Biochemist: The target is a bacterial putative Mu-like phage protein: MQNKIIEEKDNKYTVIKLSDDKEIKIRHPKGRDLRFAMSGAKTDEAALTFRLASNLTCLSEAELDELEAKDCANILKEVSSFLA

The starting binder is a nanobody, numbered sequentially along its chain: QVQLVETGGGLVQPGGSLRLSCTASGFTFSDFNMRWVRQAPGKGLEWLSGINYDGDNTTYADSVKGRFTISRDNAKNTLYLQMNSLQPDDTAVYFCAAWGGYPGGEYPLDPDEEYWGQGTQVTVSS

Predicted starting complex, target first:
């Protein structure tokens, strides 16, 4: 099963559906997104992934923290897949 | 000096509309995601809407979806919130905030930090 990919302006997005049928757009990152995420004080994988997910979904880390765990995990999985 | 200044608040009757503005200075506005948050009297902060650095991704809380529209004009360093169909429970101080983003070639402020404005009062009352 593949998530939908769309283009808007100069950005590509992967669109995923959350457990409540809401759609979330996840921007495909460029190197400077990774550099930005890596420039914080904490460098563990969780900190980097949440910063990146927040930036790419346009949801703050506080909003990500309030999602159902399954939905948050799906977002983080998609974000991590851009780095693999 | 980083600064965010909200304007456009005021008193409006139920069913009315207001457009809030948030003008930024002291940083590269087009590098940052922006959001609107409000605080009703005696209550905590409520996130309302977010918009990414170039304006093509917007998010809304269920409580305002369909009534409020977030937008930005990066040439004017200004964020907007169009608020329609206002009701008394929309009464609050409204804040803009900047976070994250897509740095344009200079590392911005600490990625774990957010910048906040001082807020503008919106009162919906007959």
């Amino acid at each position: 099963m593949q998530n939908k990919i769309i283009e808007e302006k100069d950005n590509k997005y992967t669109v995923i559906k959350l457990s409540d049928d809401k759609e979330i757009k996840i921007r495909h990152p460029k190197g400077r997104d990774l550099r930005f995420a890596m420039s914080g004080a904490k460098t563990d994988e969780a900190a980097l992934t949440f910063r990146l997910a927040s930036n790419l979904t346009c949801l703050s880390e506080a909003e990500l923290d309030e999602l159902e765990a399954k939905d948050c995990a799906n977002i983080l999985k998609e974000v991590s897949s851009f780095l693999a | 000096q980083v600064q965010l200044v909200e304007t456009g608040g005021g008193l409006v009757q139920p069913g009315g509309s207001l457009r809030l503005s948030c003008t930024a200075s002291g940083f590269t506005f087009s590098d940052f995601n922006m959001r609107w948050v409000r605080q009703a009297p005696g209550k905590g902060l409520e996130w309302l809407s977010g918009i990414n650095y170039d304006g093509d991704n917007t998010t809304y809380a269920d409580s305002v979806k369909g009534r409020f529209t977030i937008s930005r004009d990066n040439a004017k360093n200004t964020l907007y919130l169009q608020m329609n169909s206002l009701q008394p429970d929309d009464t609050a101080v409204y804040f803009c905030a900047a976070w994250g983003g897509y740095p344009g070639g200079e590392y911005p402020l600490d990625p774990d930090e957010e910048y906040w404005g001082q807020g503008t009062q919106v009162t919906v009352s007959s």

Structural biologist: All the structures and effects on binding here come from prediction, not from laboratory measurement.

Biochemist: Binder N57, in CDR2, rests against target Y13, K25 and C58. How would you tag the N57G mutant: better, worse or a tie?

Structural biologist: Worse than the starting design, by prediction. Glycine only grazes target C58, and the neighbours suffer too: binder N52 loses target C58, and binder D56 loses target Y13. The side chain probably supports this stretch of the loop against the target.

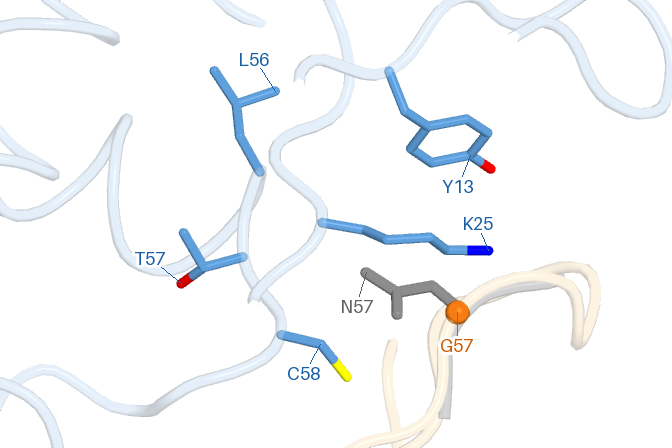
Binder edit N57G near target Y13, K25 and C58, with the old side chain gray, the new one orange and target residues blue. In every panel, a dashed line is a polar contact in that particular model; the text goes by what most predictions agree on, which may be fewer bonds.

Biochemist: In CDR3, binder Y102 lies against target R32 and D33. Can I order Y102R without worrying about losing binding?

Structural biologist: No, predicted binding drops sharply. The mutant has no reliable pose from which to read contacts, but a positive charge beside target R32 is a plausible source of repulsion.

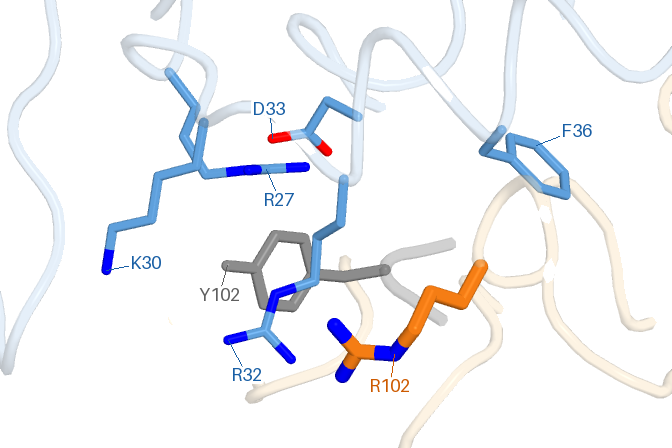
Y102R laid onto the earlier design's pose, near target K30, R32 and D33.

Biochemist: Binder G55, in CDR2, just brushes target K9. Does G55D make the binder less effective?

Structural biologist: Yes, it is predicted to be less effective. The aspartate hydrogen-bonds to target Y13, while binder D56 loses its own bond there. Binder Y53 gains contacts with target D33 and N55, and binder D54 gains a salt bridge to target R27. Those gains don't explain the decline; perhaps the loop needs glycine's flexibility, or tolerates a run of aspartates poorly.

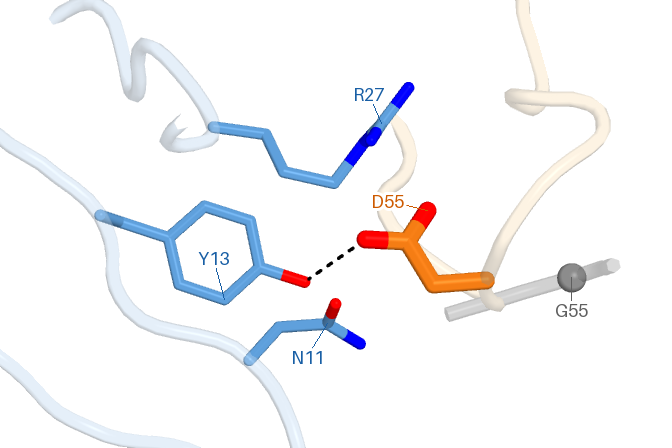
G55D near target N11, Y13 and R27, with the old binder laid onto the new pose.

Biochemist: Binder W99, in CDR3, hydrogen-bonds to target S54 and covers target C58 and S60. Is W99M likely to harm binding?

Structural biologist: Yes, it is expected to be very harmful, and no convincing pose emerges. Methionine is also hydrophobic, but it presumably cannot replace the broad, rigid face of the indole ring.

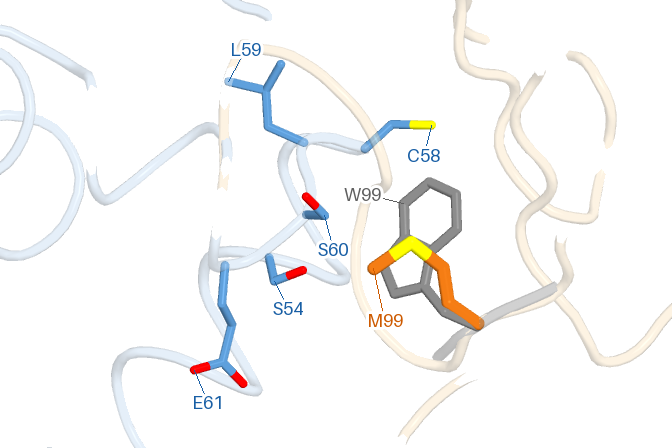
W99M laid onto the earlier design's pose, near target S54, C58 and S60.

Biochemist: Binder G50, in CDR2, makes only glancing contact with target C58. Is G50I better, worse or a tie?

Structural biologist: Far worse in the prediction, which cannot place the binder with confidence. My inference is that there is too little room here for a branched side chain. A glycine can matter through the space it leaves.

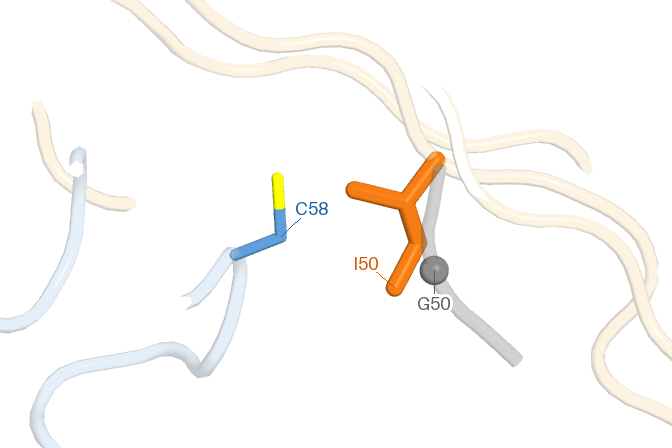
G50I beside target C58.

Biochemist: Binder D112, in CDR3, forms a salt bridge with target R51 but also sits near the negative target E61. Can I order D112T and expect to keep binding?

Structural biologist: No, binding is predicted to drop. The pose is uncertain, but neutral threonine cannot make that salt bridge, which probably costs more than any relief from target E61 is worth.

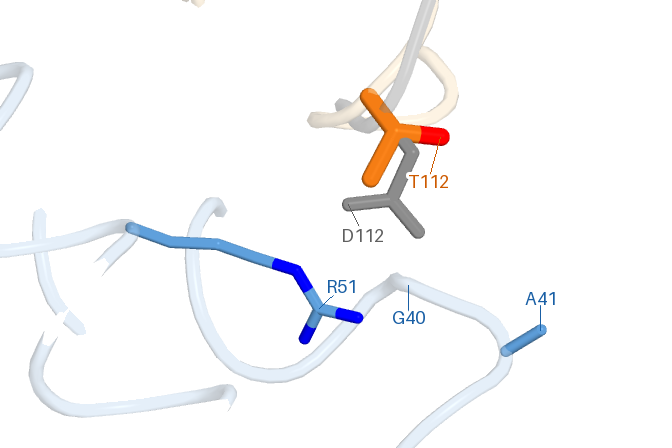
D112T laid onto the earlier design's pose, near target G40, A41 and R51.

Biochemist: Binder Y53, in CDR2, hydrogen-bonds to target N11 and leans on target R27. Does Y53D render the binder less effective?

Structural biologist: Yes, far less effective as modelled, with no dependable pose. An acid might seem a good partner for target R27, but aspartate likely lacks the reach and packing surface of tyrosine.

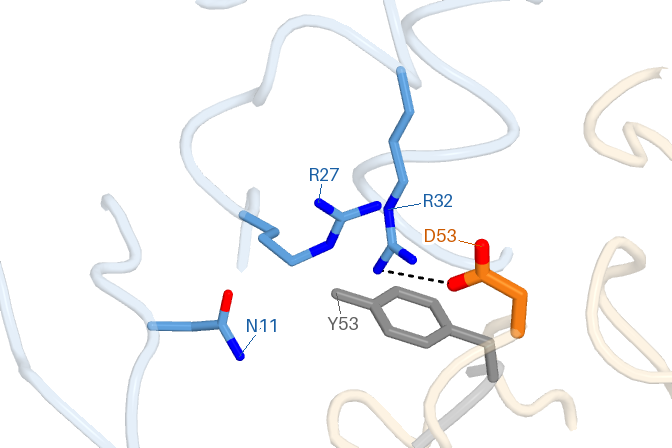
Y53D with target N11, R27 and R32.

Biochemist: The backbone of binder G101, in CDR3, hydrogen-bonds to target N55. Is G101T likely to be harmful?

Structural biologist: Yes, the predicted harm is large, and the binder finds no settled placement. Threonine may crowd this close approach or resist a backbone shape that glycine adopts easily. The starting design is still the current lead.

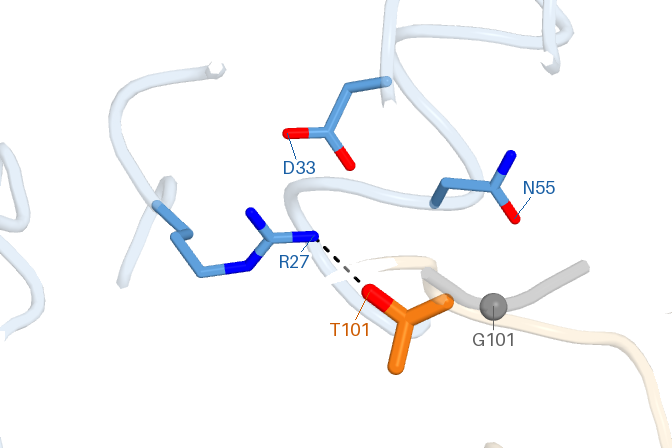
G101T with target R27, D33 and N55.

Biochemist: Binder N52, in CDR2, hydrogen-bonds to target Y13 and touches target C58. Which tag does N52S get: better, worse or tie?

Structural biologist: A predicted tie, so the current lead stays. Serine scarcely reaches target C58, and both it and binder D56 lack contact with target Y13. However, binder D56 gains a salt bridge to target K9, which may compensate.

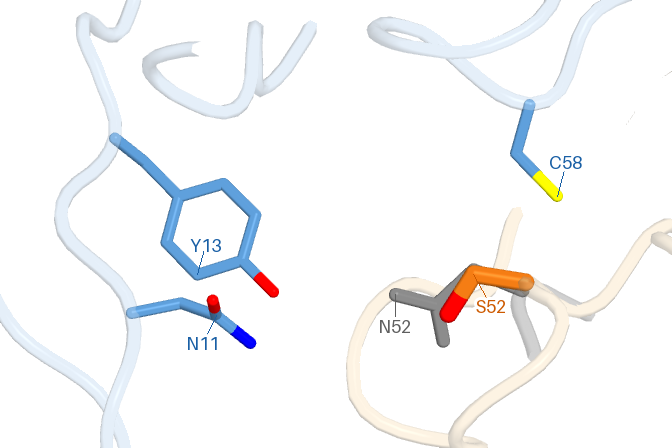
N52S with target N11, Y13 and C58.

Biochemist: Binder R35, in CDR1, hydrogen-bonds to target S60. Can I order R35K without fear of weaker binding?

Structural biologist: Yes, binding is predicted to improve, and this mutant becomes the current lead. Lysine keeps the hydrogen bond, nestles against target S60 and adds a salt bridge to target E63. Binder W99 also trades its hydrogen bond to target S54 for packing. Since the charge is unchanged, the benefit probably comes from fit, with lysine's compact tip better placed to meet the glutamate.

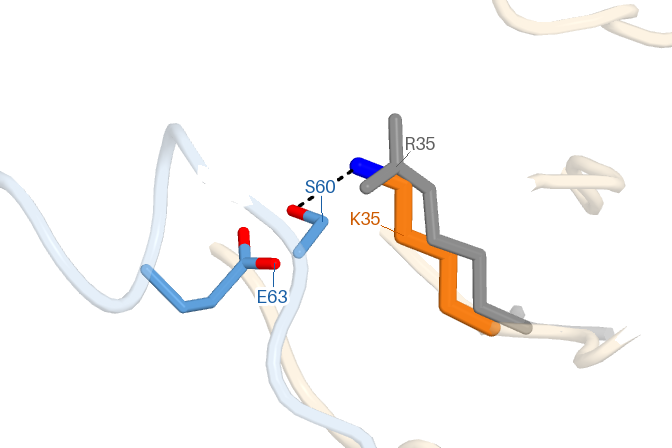
Binder edit R35K with target S60 and E63.

Biochemist: With R35K carried forward, binder N52 still contacts target Y13 and C58. Does N52I make the binder less effective?

Structural biologist: Yes, computed binding is weaker than the current lead's. Isoleucine settles against target N55 and C58, and the pose shifts. Binder Y53 moves from target R27 to F36, and binder D54 swaps its bond to target N11 for a salt bridge to target R32. Serine is tolerated without the bond to target Y13, so isoleucine's branched, hydrophobic bulk is the likelier problem.

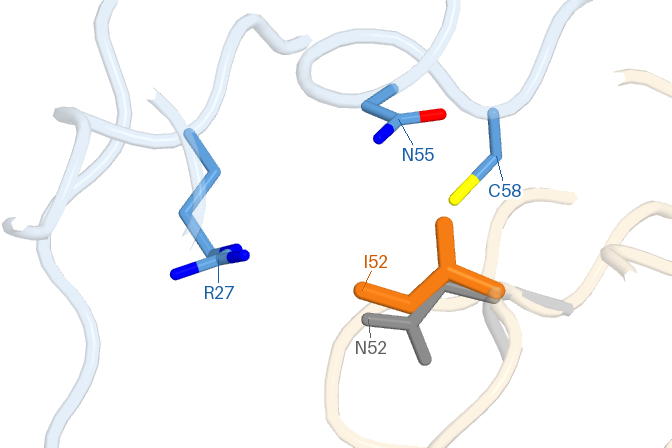
N52I near target R27, N55 and C58, with the old binder laid onto the new pose.

Biochemist: Binder P111, in CDR3, sits against target F36, S39, G40 and R51. Is P111N likely to hurt binding?

Structural biologist: Yes, it is predicted to hurt. Asparagine makes no lasting target contact, the salt bridge from binder D112 to target R51 disappears, and binder K35 loses its packing against target S60. The proline ring probably both fills this patch and positions the neighbouring aspartate.

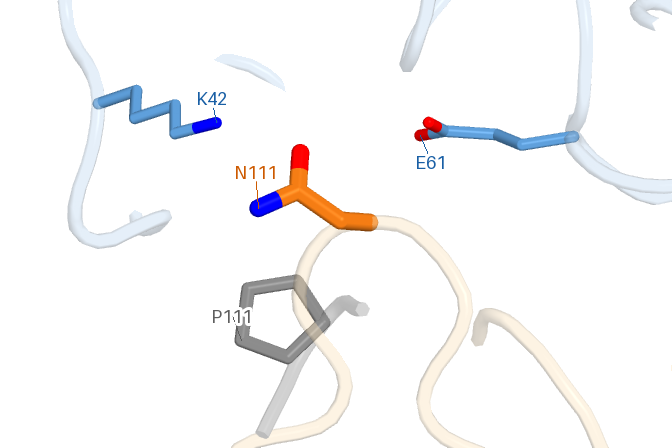
P111N with target K42 and E61, the old binder laid onto the new pose.

Biochemist: Binder Y107, also in CDR3, rests on target F36. Would you call Y107W better, worse or a tie?

Structural biologist: A tie, as computed, and the edit is not kept. Tryptophan rests on the same phenylalanine, so its larger ring seems to add nothing useful.

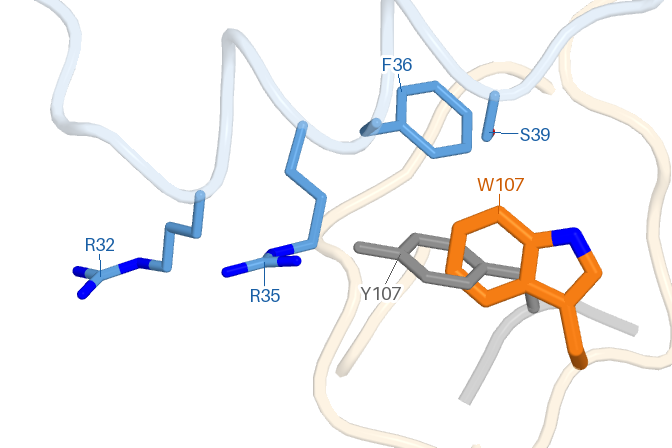
Y107W with target R32, R35, F36 and S39.

Biochemist: Back to binder Y53, with its hydrogen bond to target N11 and its packing against target R27. Can I order Y53W without risking binding?

Structural biologist: No, expect binding to fall. Tryptophan lies against target N55 instead, and binder D54 also loses its hydrogen bond to target N11. Taken with Y53D, this suggests that tyrosine's particular size and hydroxyl suit the site, and that being aromatic is not enough.

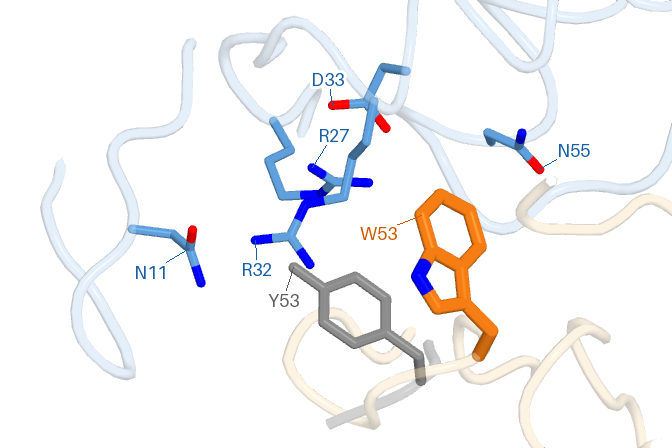
Y53W with target N11, R27 and N55.

Biochemist: In the current lead, binder N57 touches target Y13 and K25. Does N57M leave the binder less effective?

Structural biologist: No, it is predicted to be more effective, and N57M joins R35K in the current lead. Methionine keeps those contacts and extends to target T57 and C58. Some neighbouring contacts go: binder N52 with target C58, binder Y53 with target R27, and the hydrogen bond from binder D54 to target N11. A longer, flexible, nonpolar side chain apparently fills this surface well enough to outweigh them, which also fits the loss with glycine.

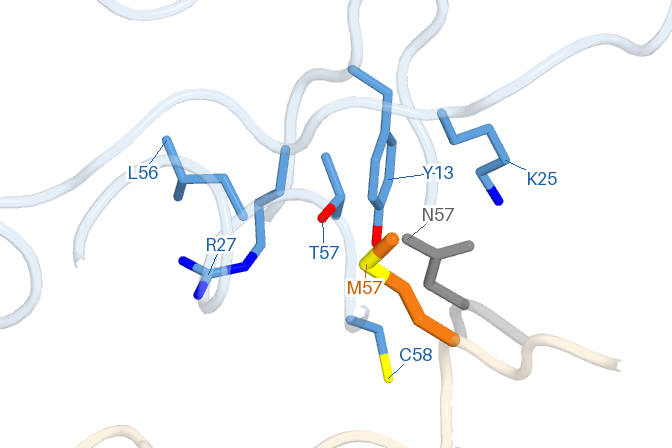
N57M with target Y13, K25, T57 and C58.

Biochemist: Binder P103, in CDR3, only skims target R32 in this lead. Is P103Q likely to be harmful?

Structural biologist: Yes, the prediction says harmful. Glutamine finds no stable partner. Binder M57 and Y102 gain some packing, but binder G101 loses its backbone bond to target N55, binder P111 leaves target F36, and binder T59 leaves target L59. The proline probably helps by holding the loop in shape.

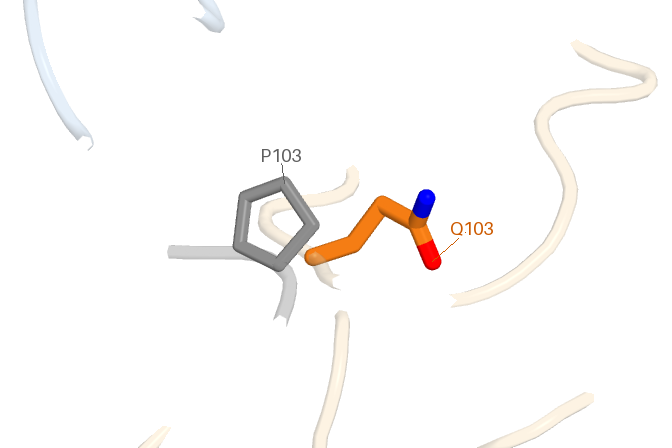
P103Q, with no target residue close enough to be drawn.

Biochemist: Binder D112 still pairs with target R51, close to target E61. How do you tag D112K: better, worse or tie?

Structural biologist: Worse, as modelled. Lysine hardly reaches target E61, the salt bridge is gone and the pose shifts. Binder G101 loses its bond to target N55, and binder Y102 comes away from target R32. As with threonine, giving up the pairing with target R51 looks like the main cost.

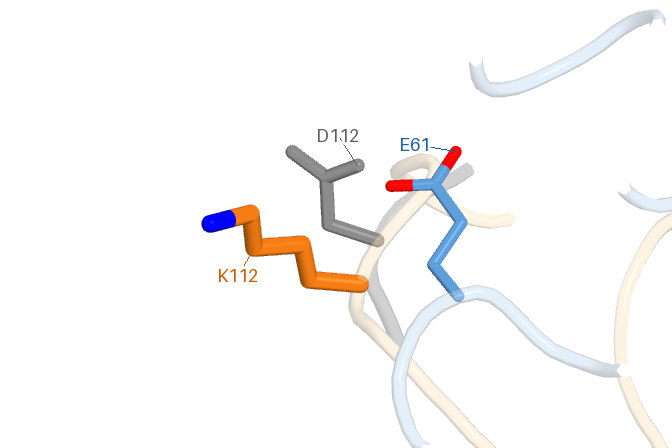
D112K near target E61, with the old binder laid onto the new pose.

Biochemist: Binder Y102 still lies against target R32 and D33. Can I order Y102D without worrying about binding?

Structural biologist: Yes, predicted binding holds about steady, though the current lead keeps tyrosine. Aspartate forms a salt bridge with target R32, plausibly making up for the ring's lost packing. That supports the idea that arginine's trouble here is its positive charge.

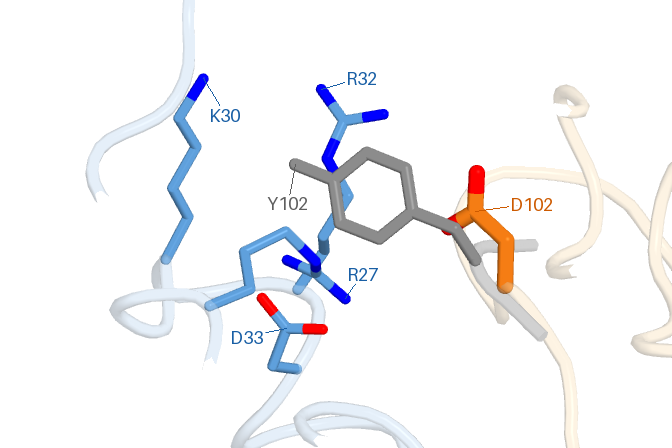
Y102D with target R27, K30, R32 and D33.

Biochemist: Binder L109, in CDR3, has no persistent contact with the target. Does L109P render the binder less effective?

Structural biologist: No, more effective by prediction, so this mutant becomes the current lead. Proline meets target F36. Binder D112 now touches target G40, hydrogen-bonds to the backbone of target A41 and is no longer close to target E61. Proline may add packing of its own while setting the loop in a shape that places the aspartate better.

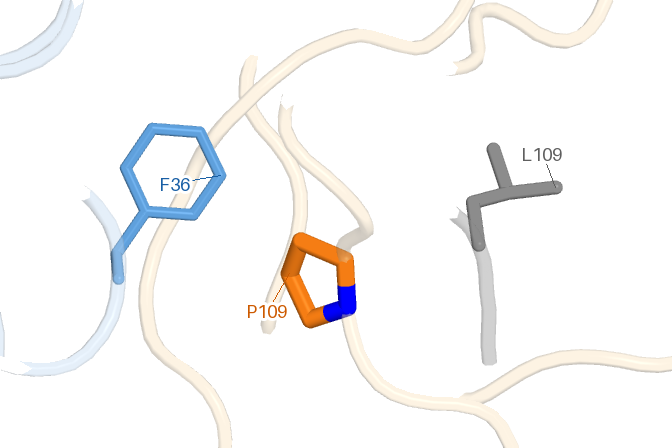
L109P beside target F36, with the old binder laid onto the new pose.

Biochemist: Which design is best overall?

Structural biologist: The one carrying R35K, N57M and L109P. It is predicted to bind far better than the start, with a confidently modelled interface: QVQLVETGGGLVQPGGSLRLSCTASGFTFSDFNMKWVRQAPGKGLEWLSGINYDGDMTTYADSVKGRFTISRDNAKNTLYLQMNSLQPDDTAVYFCAAWGGYPGGEYPPDPDEEYWGQGTQVTVSS

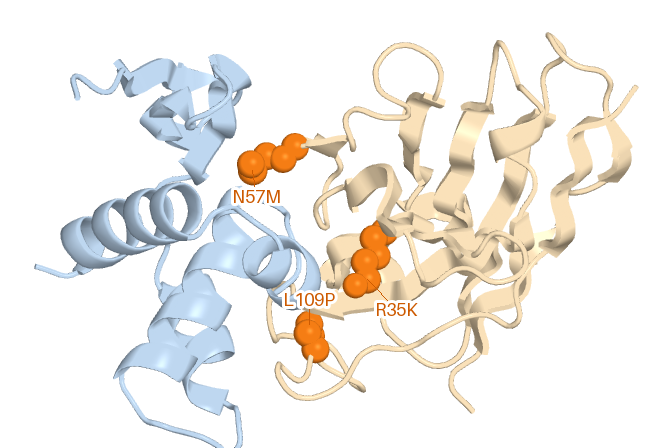
The whole final complex, with the target pale blue, the binder pale orange and the side chains that differ from the start as orange spheres.

Biochemist: So what does this target want from a binder?

Structural biologist: The predictions favor tryptophan at binder position 99, spread over target S54 and C58 through S60, and methionine at binder 57, against target Y13, K25, T57 and C58. For charge pairing, they favor lysine at binder 35 for target E63 and aspartate at binder 112 for target R51. Prolines at binder 103, 109 and 111 gather around target F36 in the final design and probably shape CDR3. Binder N33, W47, T59 and D62 also make contacts, though no mutant tests them.

There is some latitude in the binder, with serine at 52, aspartate at 102 and tryptophan at 107 each about neutral. The predictions favor keeping binder Y53, even though it is not among the final design's main contacts. They argue against the larger side chains tried at binder glycines 50, 55 and 101, branched bulk at 52, removing the side chain at 57, and positive charge at 102 or 112, where the target presents arginines.